Researcher: The target is a DUF4440 domain-containing protein from Methylophilaceae: MTNSDFNAVATQLNQAWDAAFNVKDHAQVVSFYDDEATVLPAGAGQVNGKDALLTFWQGAIASGIVDHKLELIHAEADGNLAFQRGHWSAAVVNAEGQRQSFSGNVHLLYRKQADGNWKLLSHIWN

The starting nanobody is: QVQLVESGGGLVQAGGSLRLSCAVSGRTSSNQPIGWFRQAPGKEREFVATILGLFAITLYADSVKGRFTISRDTAKNMVFLQMNSLKIEDTALYYCAVDGEDLLRFSTSAERYKYWGQGTQVTVSS

A model of the two together, with the target as the first chain:
Amino acid sequence: MTNSDFNAVATQLNQAWDAAFNVKDHAQVVSFYDDEATVLPAGAGQVNGKDALLTFWQGAIASGIVDHKLELIHAEADGNLAFQRGHWSAAVVNAEGQRQSFSGNVHLLYRKQADGNWKLLSHIWN
Amino acid sequence: QVQLVESGGGLVQAGGSLRLSCAVSGRTSSNQPIGWFRQAPGKEREFVATILGLFAITLYADSVKGRFTISRDTAKNMVFLQMNSLKIEDTALYYCAVDGEDLLRFSTSAERYKYWGQGTQVTVSS
């Protein structure tokens, strides 16, 4: 796969991830992750493996995080590994319905699966 | 039953700094939002800051943005409020508070919080 091909793949993966999160389907969100995946949230401890990821993303949704968007800056693949640098944005809605927006930088590392699909192996943001 | 104990208050000169601590006992989960509130003489309790434990998302009242920093040690079930560039109007009794429901959205309204500490006095002198 060429580097330009992976930019298109990463864009599609971003859209699928955002769609799953924004319809509040935490199980579908976790389906994008490798069995050995680690999530590294800003200012918090790491989240390892699919059971912990289910709890983590369910908690994000329950906390009122909405309107998540991943925007690609650059992506490359080499063999069975690929990465993306991007921007994320989201809002949080508190119990009173008040909305605040947040954004930052994101790095995603992917591993190619035996079926040829790409899954998230590492996901970190600030 | 949840109990909260604030510490770190005291007398400080304007422009100075203090670090408040909140020890939470009776719960092992770090998922609940923990907020800081303050009450100046003759005023109602007002929101200061909150942290969403799973995501390190921090939210501040406009009056303290840029001067105060909230942080959390989830392993020790402690929350901290670093207060820099203190002003006379920061003089208040400072409380930490926890909503009684797991994974609920944070609130800027004191009425939503079930569990409160005794408070720690911060007095800022000219």
């Amino acid at each position: 796969m060429t580097n330009s091909d992976f930019n298109a793949v990463a864009t599609q993966l971003n859209q699928a991830w955002d769609a799953a999160f924004n319809v509040k389907d935490h199980a579908q969100v976790v389906s994008f992750y490798d069995d050995e995946a680690t999530v590294l949230p800003a200012g918090a401890g790491q989240v390892n493996g699919k059971d912990a990821l289910l709890t983590f993303w369910q908690g994000a949704i329950a906390s009122g995080i909405v309107d998540h968007k991943l925007e690609l800056i650059h992506a490359e693949a080499d063999g069975n590994l690929a990465f993306q640098r991007g921007h994320w944005s989201a809002a949080v809605v508190n119990a009173e319905g008040q909305r605040q927006s947040f954004s930052g930088n994101v790095h995603l590392l992917y591993r190619k699966q035996a079926d040829g699909n790409w899954k998230l192996l590492s996901h970190i943001w600030n | 039953q949840v109990q909260l104990v604030e510490s770190g208050g005291g007398l400080v000169q304007a422009g100075g700094s203090l670090r408040l601590s909140c020890a939470v006992s009776g719960r092992t989960s770090s998922n609940q939002p923990i907020g800081w509130f303050r009450q100046a003489p003759g005023k109602e309790r007002e929101f200061v800051a909150t942290i969403l434990g799973l995501f390190a998302i921090t939210l501040y009242a406009d009056s303290v943005k840029g001067r105060f920093t909230i942080s959390r040690d989830t392993a020790k079930n402690m929350v901290f409020l670093q207060m820099n560039s203190l002003k006379i109007e920061d003089t208040a009794l400072y409380y930490c508070a926890v909503d009684g429901e797991d994974l609920l959205r944070f609130s800027t309204s004191a009425e939503r919080y079930k569990y409160w500490g005794q408070g720690t006095q911060v007095t800022v002198s000219s």

How does it sit?

Modeller: All structures and mutation effects here are inferred from computation, not measured. Numbering runs sequentially along each chain. In CDR2, Leu54, Phe55, Ile57 and Leu59 cover a hydrophobic patch that includes target Phe56, Ala60, Ile65 and Phe102. CDR3 lies against target Ser63, Gly64 and the stretch from Val92 to Glu96.

Researcher: Binder Leu104 grazes target Ala62, Phe106 rests on target Val92 and Asn94, and Ser107 hydrogen-bonds to target Glu96. With L104E, F106L and S107H, would binding suffer?

Modeller: Yes, it is predicted to suffer, and no reliable pose emerges. Losing serine's hydroxyl may matter, but no mutation is isolated.

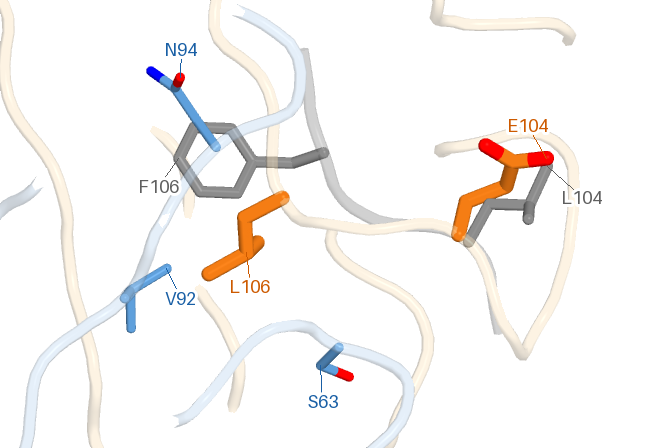
F106L and L104E near target Ser63, Val92 and Asn94, with old side chains gray, new ones orange and target residues blue. Only one of the repeated predictions is pictured each time, with dashes for its possible hydrogen bonds; some don't hold up in repeat predictions, and the text doesn't count them.

Researcher: Binder Ile57 sits against target Ile65 and Phe102. Is binding gained or reduced with I57L?

Modeller: Neither; predicted binding is about unchanged, so the parent, our best design so far, stays. Leucine keeps both contacts, plausibly because its size and hydrophobicity are similar.

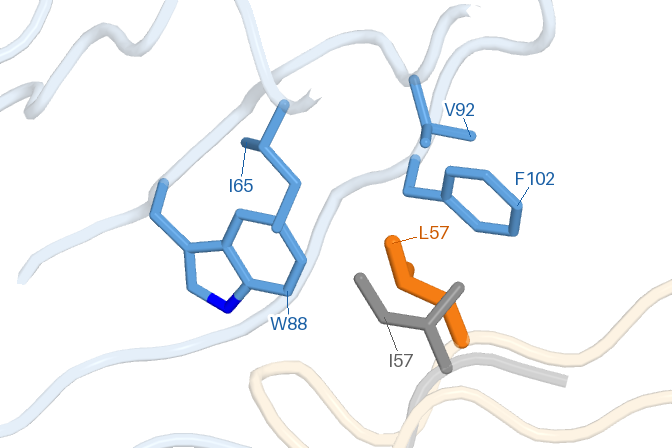
I57L among target Ile65, Trp88, Val92 and Phe102.

Researcher: Binder Phe55 contacts target Phe56, Gly59, Ala60, Ser63 and Ile65. Does F55K improve recognition?

Modeller: No, modelled recognition worsens, and the pose is uncertain. Burying a charge in this largely nonpolar patch is probably costly.

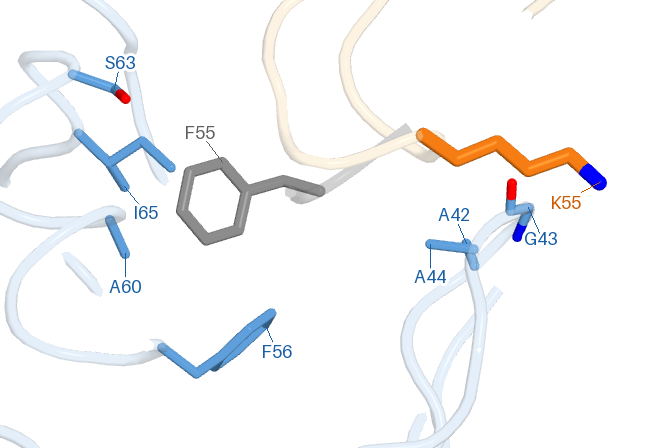
F55K overlaid on the parent's pose, near target Phe56, Ala60 and Ile65.

Researcher: The backbones of binder Phe106 and Thr108 hydrogen-bond to target Ala95 and Glu96, respectively. I need something at least as good as the parent. Does F106N with T108R clear that bar?

Modeller: No, it is predicted to fall short, with no dependable placement. Losing the ring against target Val92 could contribute, as could arginine's bulk.

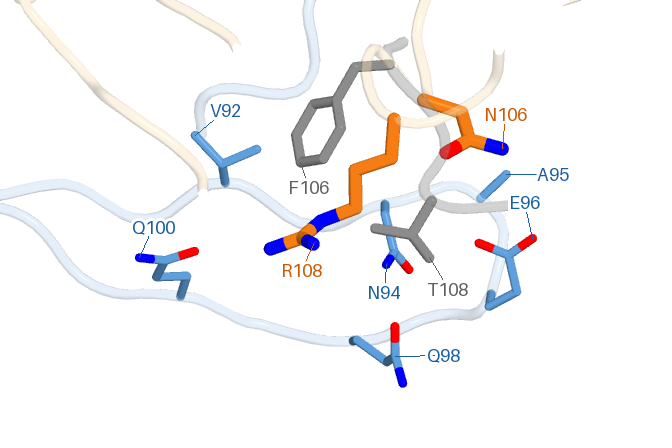
F106N and T108R near target Val92, Asn94, Ala95 and Glu96.

Researcher: Binder Ala56 meets target Gly43, Leu59 covers target Val92, Gln100 and Phe102, and Arg105 lies along target Ser63, Gly64, Asn94 and Ala95. Binder Leu103 lacks a stable contact. Do A56G, L59M, L103N and R105G improve binding?

Modeller: No, predicted binding is worse, and the pose is unresolved. The glycines remove packing and may loosen both loops, though any of the four could be responsible.

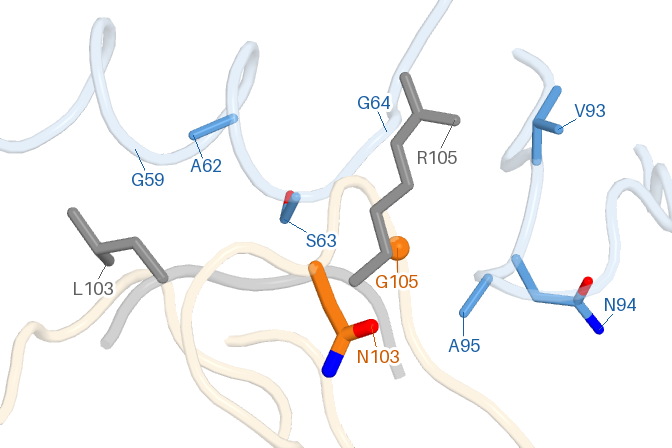
R105G and L103N near target Ser63, Gly64, Asn94 and Ala95.

Researcher: Binder Leu104 only brushes target Ala62. True or false: relative to the parent, L104R would favor binding.

Modeller: True, as predicted, and this becomes the parent. Arginine skims target Ala62 and Ser63, while binder Asn31, Phe55 and Leu103 gain contacts with target Gly59, Trp57 and Gln58, respectively. A long polar side chain may suit this rim position.

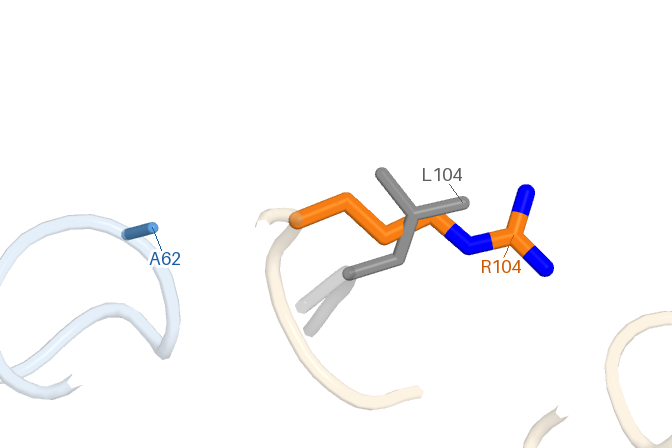
L104R beside target Ala62.

Researcher: Binder Gly53 grazes target Ala42 and Ala44, and Arg112 grazes target Ala95. Binder Phe55 now meets target Trp57, Ala60, Ile65 and Trp125, while binder Phe106 keeps its contacts. With G53P, F55I, F106V and R112P, would binding suffer?

Modeller: No, it is expected to hold steady, and the parent stays. Ile55 retains only target Ile65. Val106 loses target Val92 but adds a backbone hydrogen bond to target Ser63, so gains and losses may cancel.

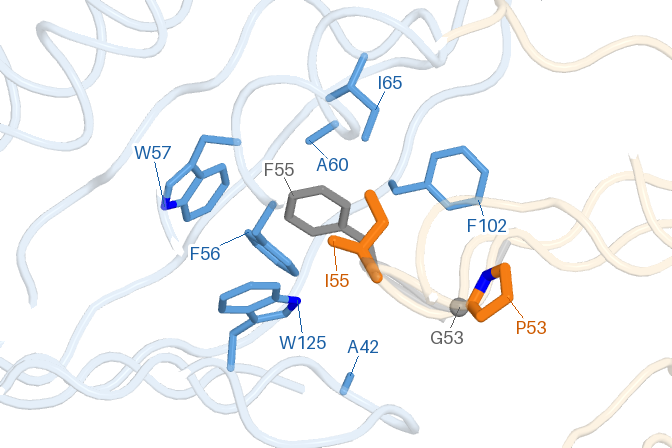
F55I and G53P near target Ala42, Phe56, Ile65 and Trp125.

Researcher: Binder Ile57 still touches target Ile65 and Phe102. Is binding gained or reduced with I57L in this parent?

Modeller: Neither, by prediction, and it isn't kept. Both contacts persist, suggesting that either branching pattern fits.

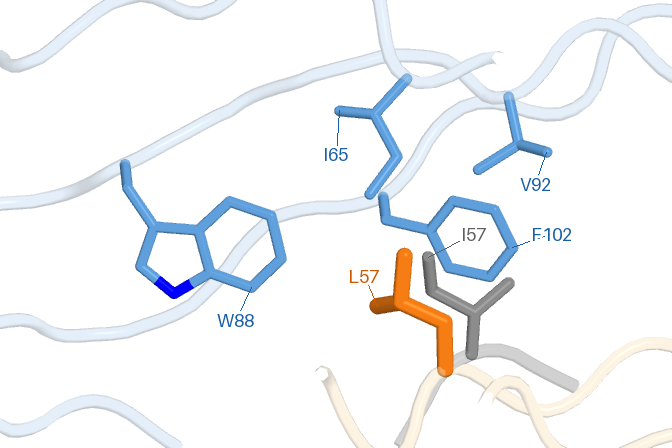
I57L beside target Ile65 and Phe102.

Researcher: Now I57L comes with T58S, where threonine brushes target Gln100, and F106M, where the ring covers target Val92 and Asn94. Does this variant improve recognition?

Modeller: Yes, modelled recognition improves, and all three carry forward. Ser58 lightly touches target Gln100 and Phe102. Met106 loses the ring's packing but keeps the backbone bond to target Ala95, and binder Arg105 gains a hydrogen bond to target Val93's backbone. CDR3 may settle differently, but credit can't be divided.

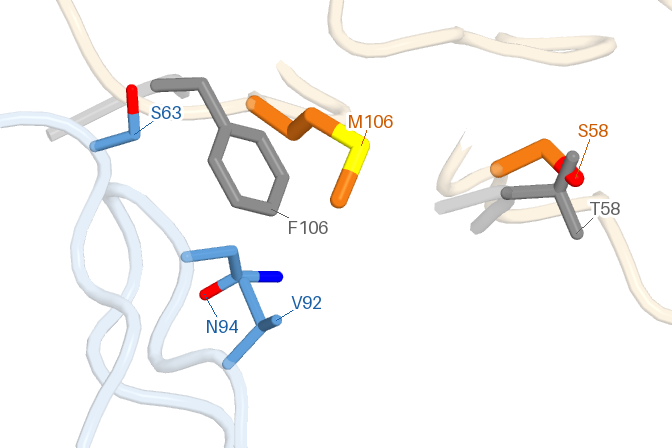
F106M and T58S with target Ser63, Val92 and Asn94.

Researcher: Here binder Phe55 contacts target Phe56, Ala60, Ile65 and Trp125. Does F55V at least match the parent?

Modeller: No, predicted binding falls short. Valine reaches only target Phe56 and Ile65, and binder Arg105 loses its new hydrogen bond. The smaller side chain may underfill the patch in this parent.

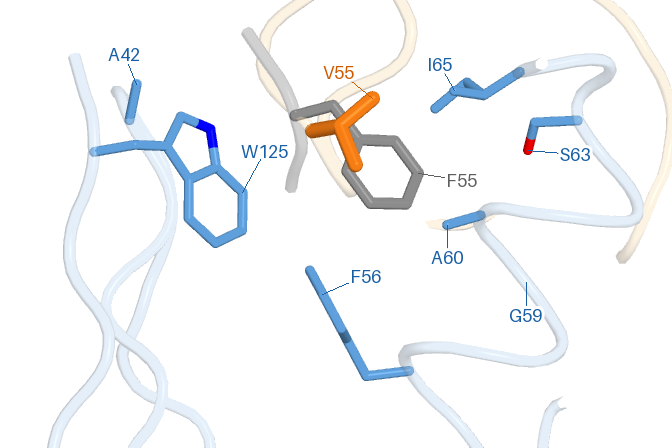
F55V among target Phe56, Ala60, Ile65 and Trp125.

Researcher: Binder Gly53 just reaches target Ala44. Does G53P alone improve binding?

Modeller: Yes, in the prediction, and it joins the parent. Proline merely grazes target Ala42 and Ala44, so contacts explain little. It may stiffen CDR2 in a useful shape.

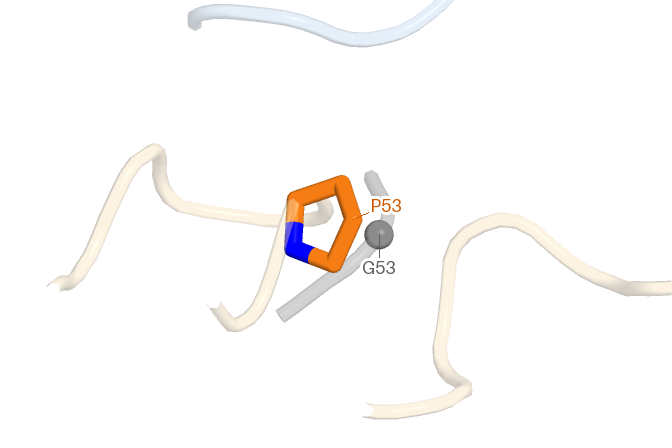
G53P, with no target residue close enough to draw.

Researcher: Binder Arg105 spans target Ser63, Gly64, Asn94 and Ala95. True or false: R105N would favor binding.

Modeller: False; it is predicted to disfavor binding. Asparagine hydrogen-bonds to the backbones of target Ala62 and Val93 but stops packing against target Ser63 and Gly64. Arginine's reach seems worth more than the added bonds.

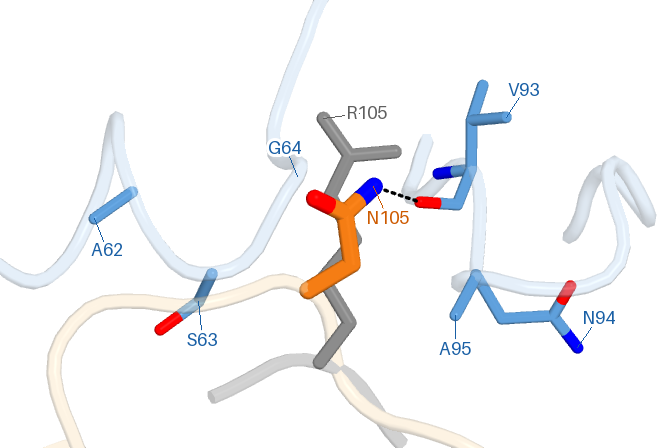
R105N near target Ala62, Ser63, Gly64 and Val93.

Researcher: Binder Phe55 currently nestles against target Trp57, Ala60, Ile65 and Trp125. If F55H were made, would binding suffer?

Modeller: No, computed binding holds steady, and the parent stays. Histidine lies against target Phe56, Gly59 and Ala60, hydrogen-bonding to the backbones of the first and last. Those bonds may offset lost hydrophobic contact.

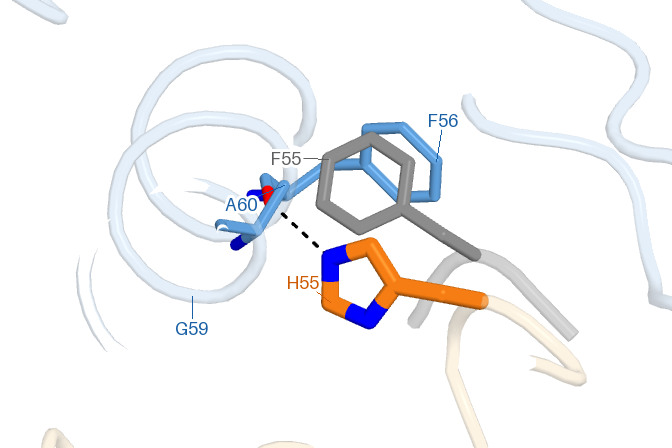
F55H near target Phe56, Gly59 and Ala60, with the parent overlaid on the new pose.

Researcher: That same Phe55 changes alongside binder Asp99, a CDR3 residue without lasting target contact. Is binding gained or reduced with F55V and D99A?

Modeller: Gained, as modelled, and both are kept. Val55 again meets target Phe56 and Ile65, binder Ala56 regains target Gly43, and Ala99 makes no stable contact. Since F55V alone hurt earlier, D99A or the inherited Pro53 may reshape the loops to suit valine.

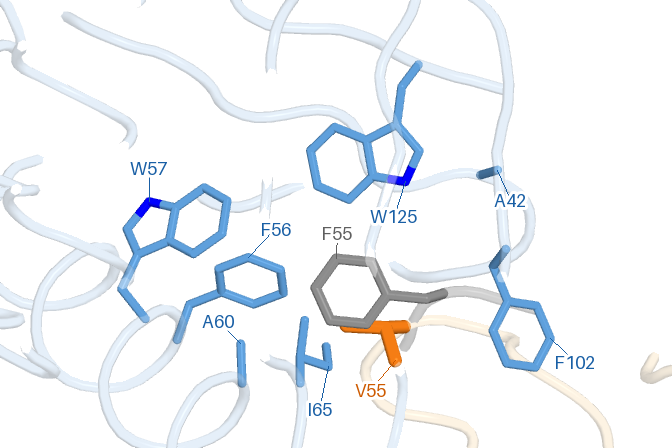
F55V near target Phe56, Trp57, Ala60 and Ile65.

Researcher: Binder Pro33, in CDR1, has no persistent contact. Leu52 brushes target Ser63, Leu103 target Ala95, and Arg112 target Ala95 and Glu96. Do P33I, L52N, L103Q and R112K improve recognition?

Modeller: Yes, predicted recognition improves, making this the parent. Their own contacts hardly change, but binder Val55 gains target Ala60, and binder Thr108 adds a hydrogen bond to target Glu96. The group's benefit looks indirect.

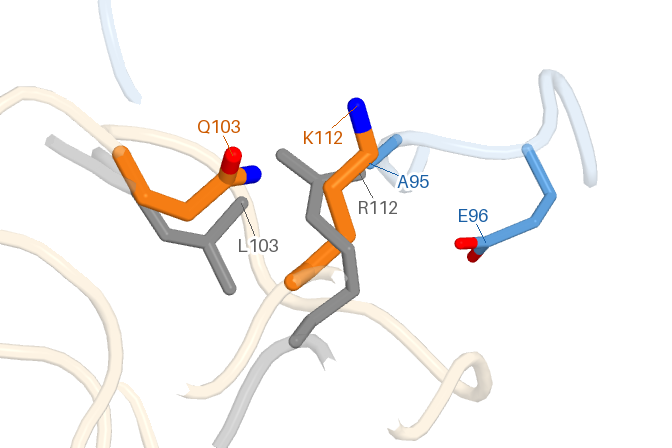
R112K and L103Q near target Ala95 and Glu96.

Researcher: Binder Leu54 rests on target Phe56 and Gly59, Leu57 on target Ile65 and Phe102, and Arg104 on target Ala62. Binder Ser107 bonds to target Glu96. With the parent as the bar, do L54G, L57F, R104Q and S107L clear it?

Modeller: No, the variant is predicted to fall far short, with no trustworthy pose. Glycine removes packing, phenylalanine may crowd its site, and leucine lacks serine's hydroxyl, so both loops could be compromised.

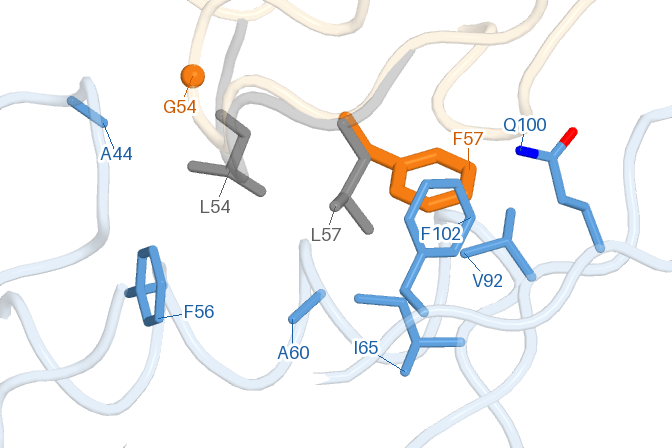
L57F and L54G overlaid on the parent's pose, near target Phe56, Ile65 and Phe102.

Researcher: Binder Ser109 grazes target Glu96. Does S109I improve binding?

Modeller: No, the prediction is roughly neutral, and it isn't kept. Isoleucine presses against target Glu96, but nonpolar contact with a charged loop residue probably adds little.

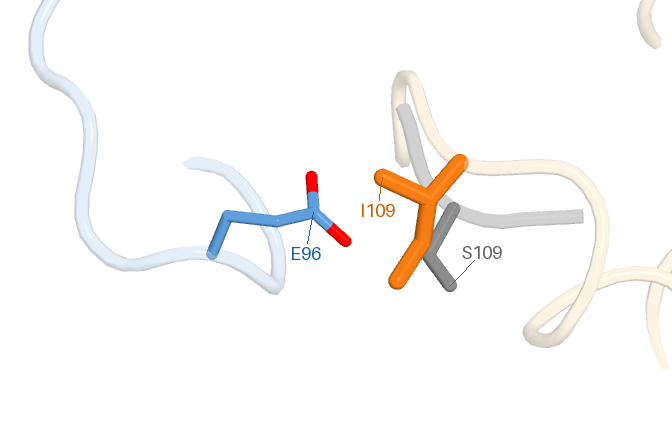
S109I beside target Glu96.

Researcher: Which design is best overall?

Modeller: The one carrying P33I, L52N, G53P, F55V, I57L, T58S, D99A, L103Q, R112K, L104R and F106M. It has a confidently modelled interface and is predicted to bind far better than the start: QVQLVESGGGLVQAGGSLRLSCAVSGRTSSNQIIGWFRQAPGKEREFVATINPLVALSLYADSVKGRFTISRDTAKNMVFLQMNSLKIEDTALYYCAVAGEDQRRMSTSAEKYKYWGQGTQVTVSS

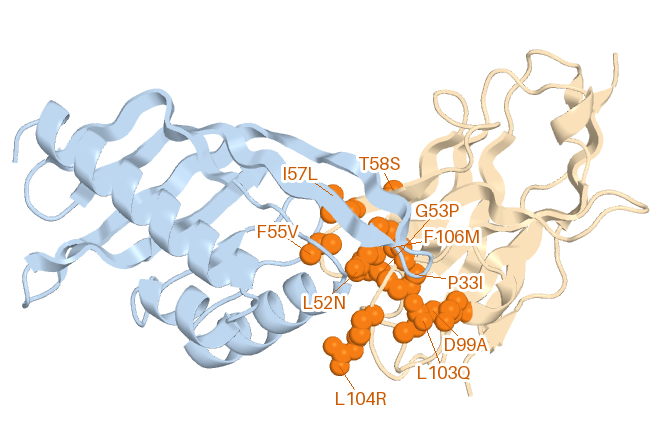
The final complex, with the target pale blue, the binder pale orange and mutated side chains as orange spheres.

Researcher: What does this target want from a binder?

Modeller: The predictions favor hydrophobic side chains at binder positions 54, 55, 57 and 59, covering target Phe56, Ala60, Ile65 and Phe102, with proline at binder position 53. Position 57 accepts leucine or isoleucine. Position 55 accepts phenylalanine or histidine, and valine depending on context.

In CDR3, they favor arginine at 104 and 105, a backbone bond from 106 to target Ala95 that needs no aromatic ring, and small hydroxyl side chains at 107 and 108 facing target Glu96.

They argue against lysine at 55 and shortening Arg105. Glycine at 54 or 56, phenylalanine at 57 and replacing Ser107 or Thr108 also look risky, though those warnings come only from combined mutations.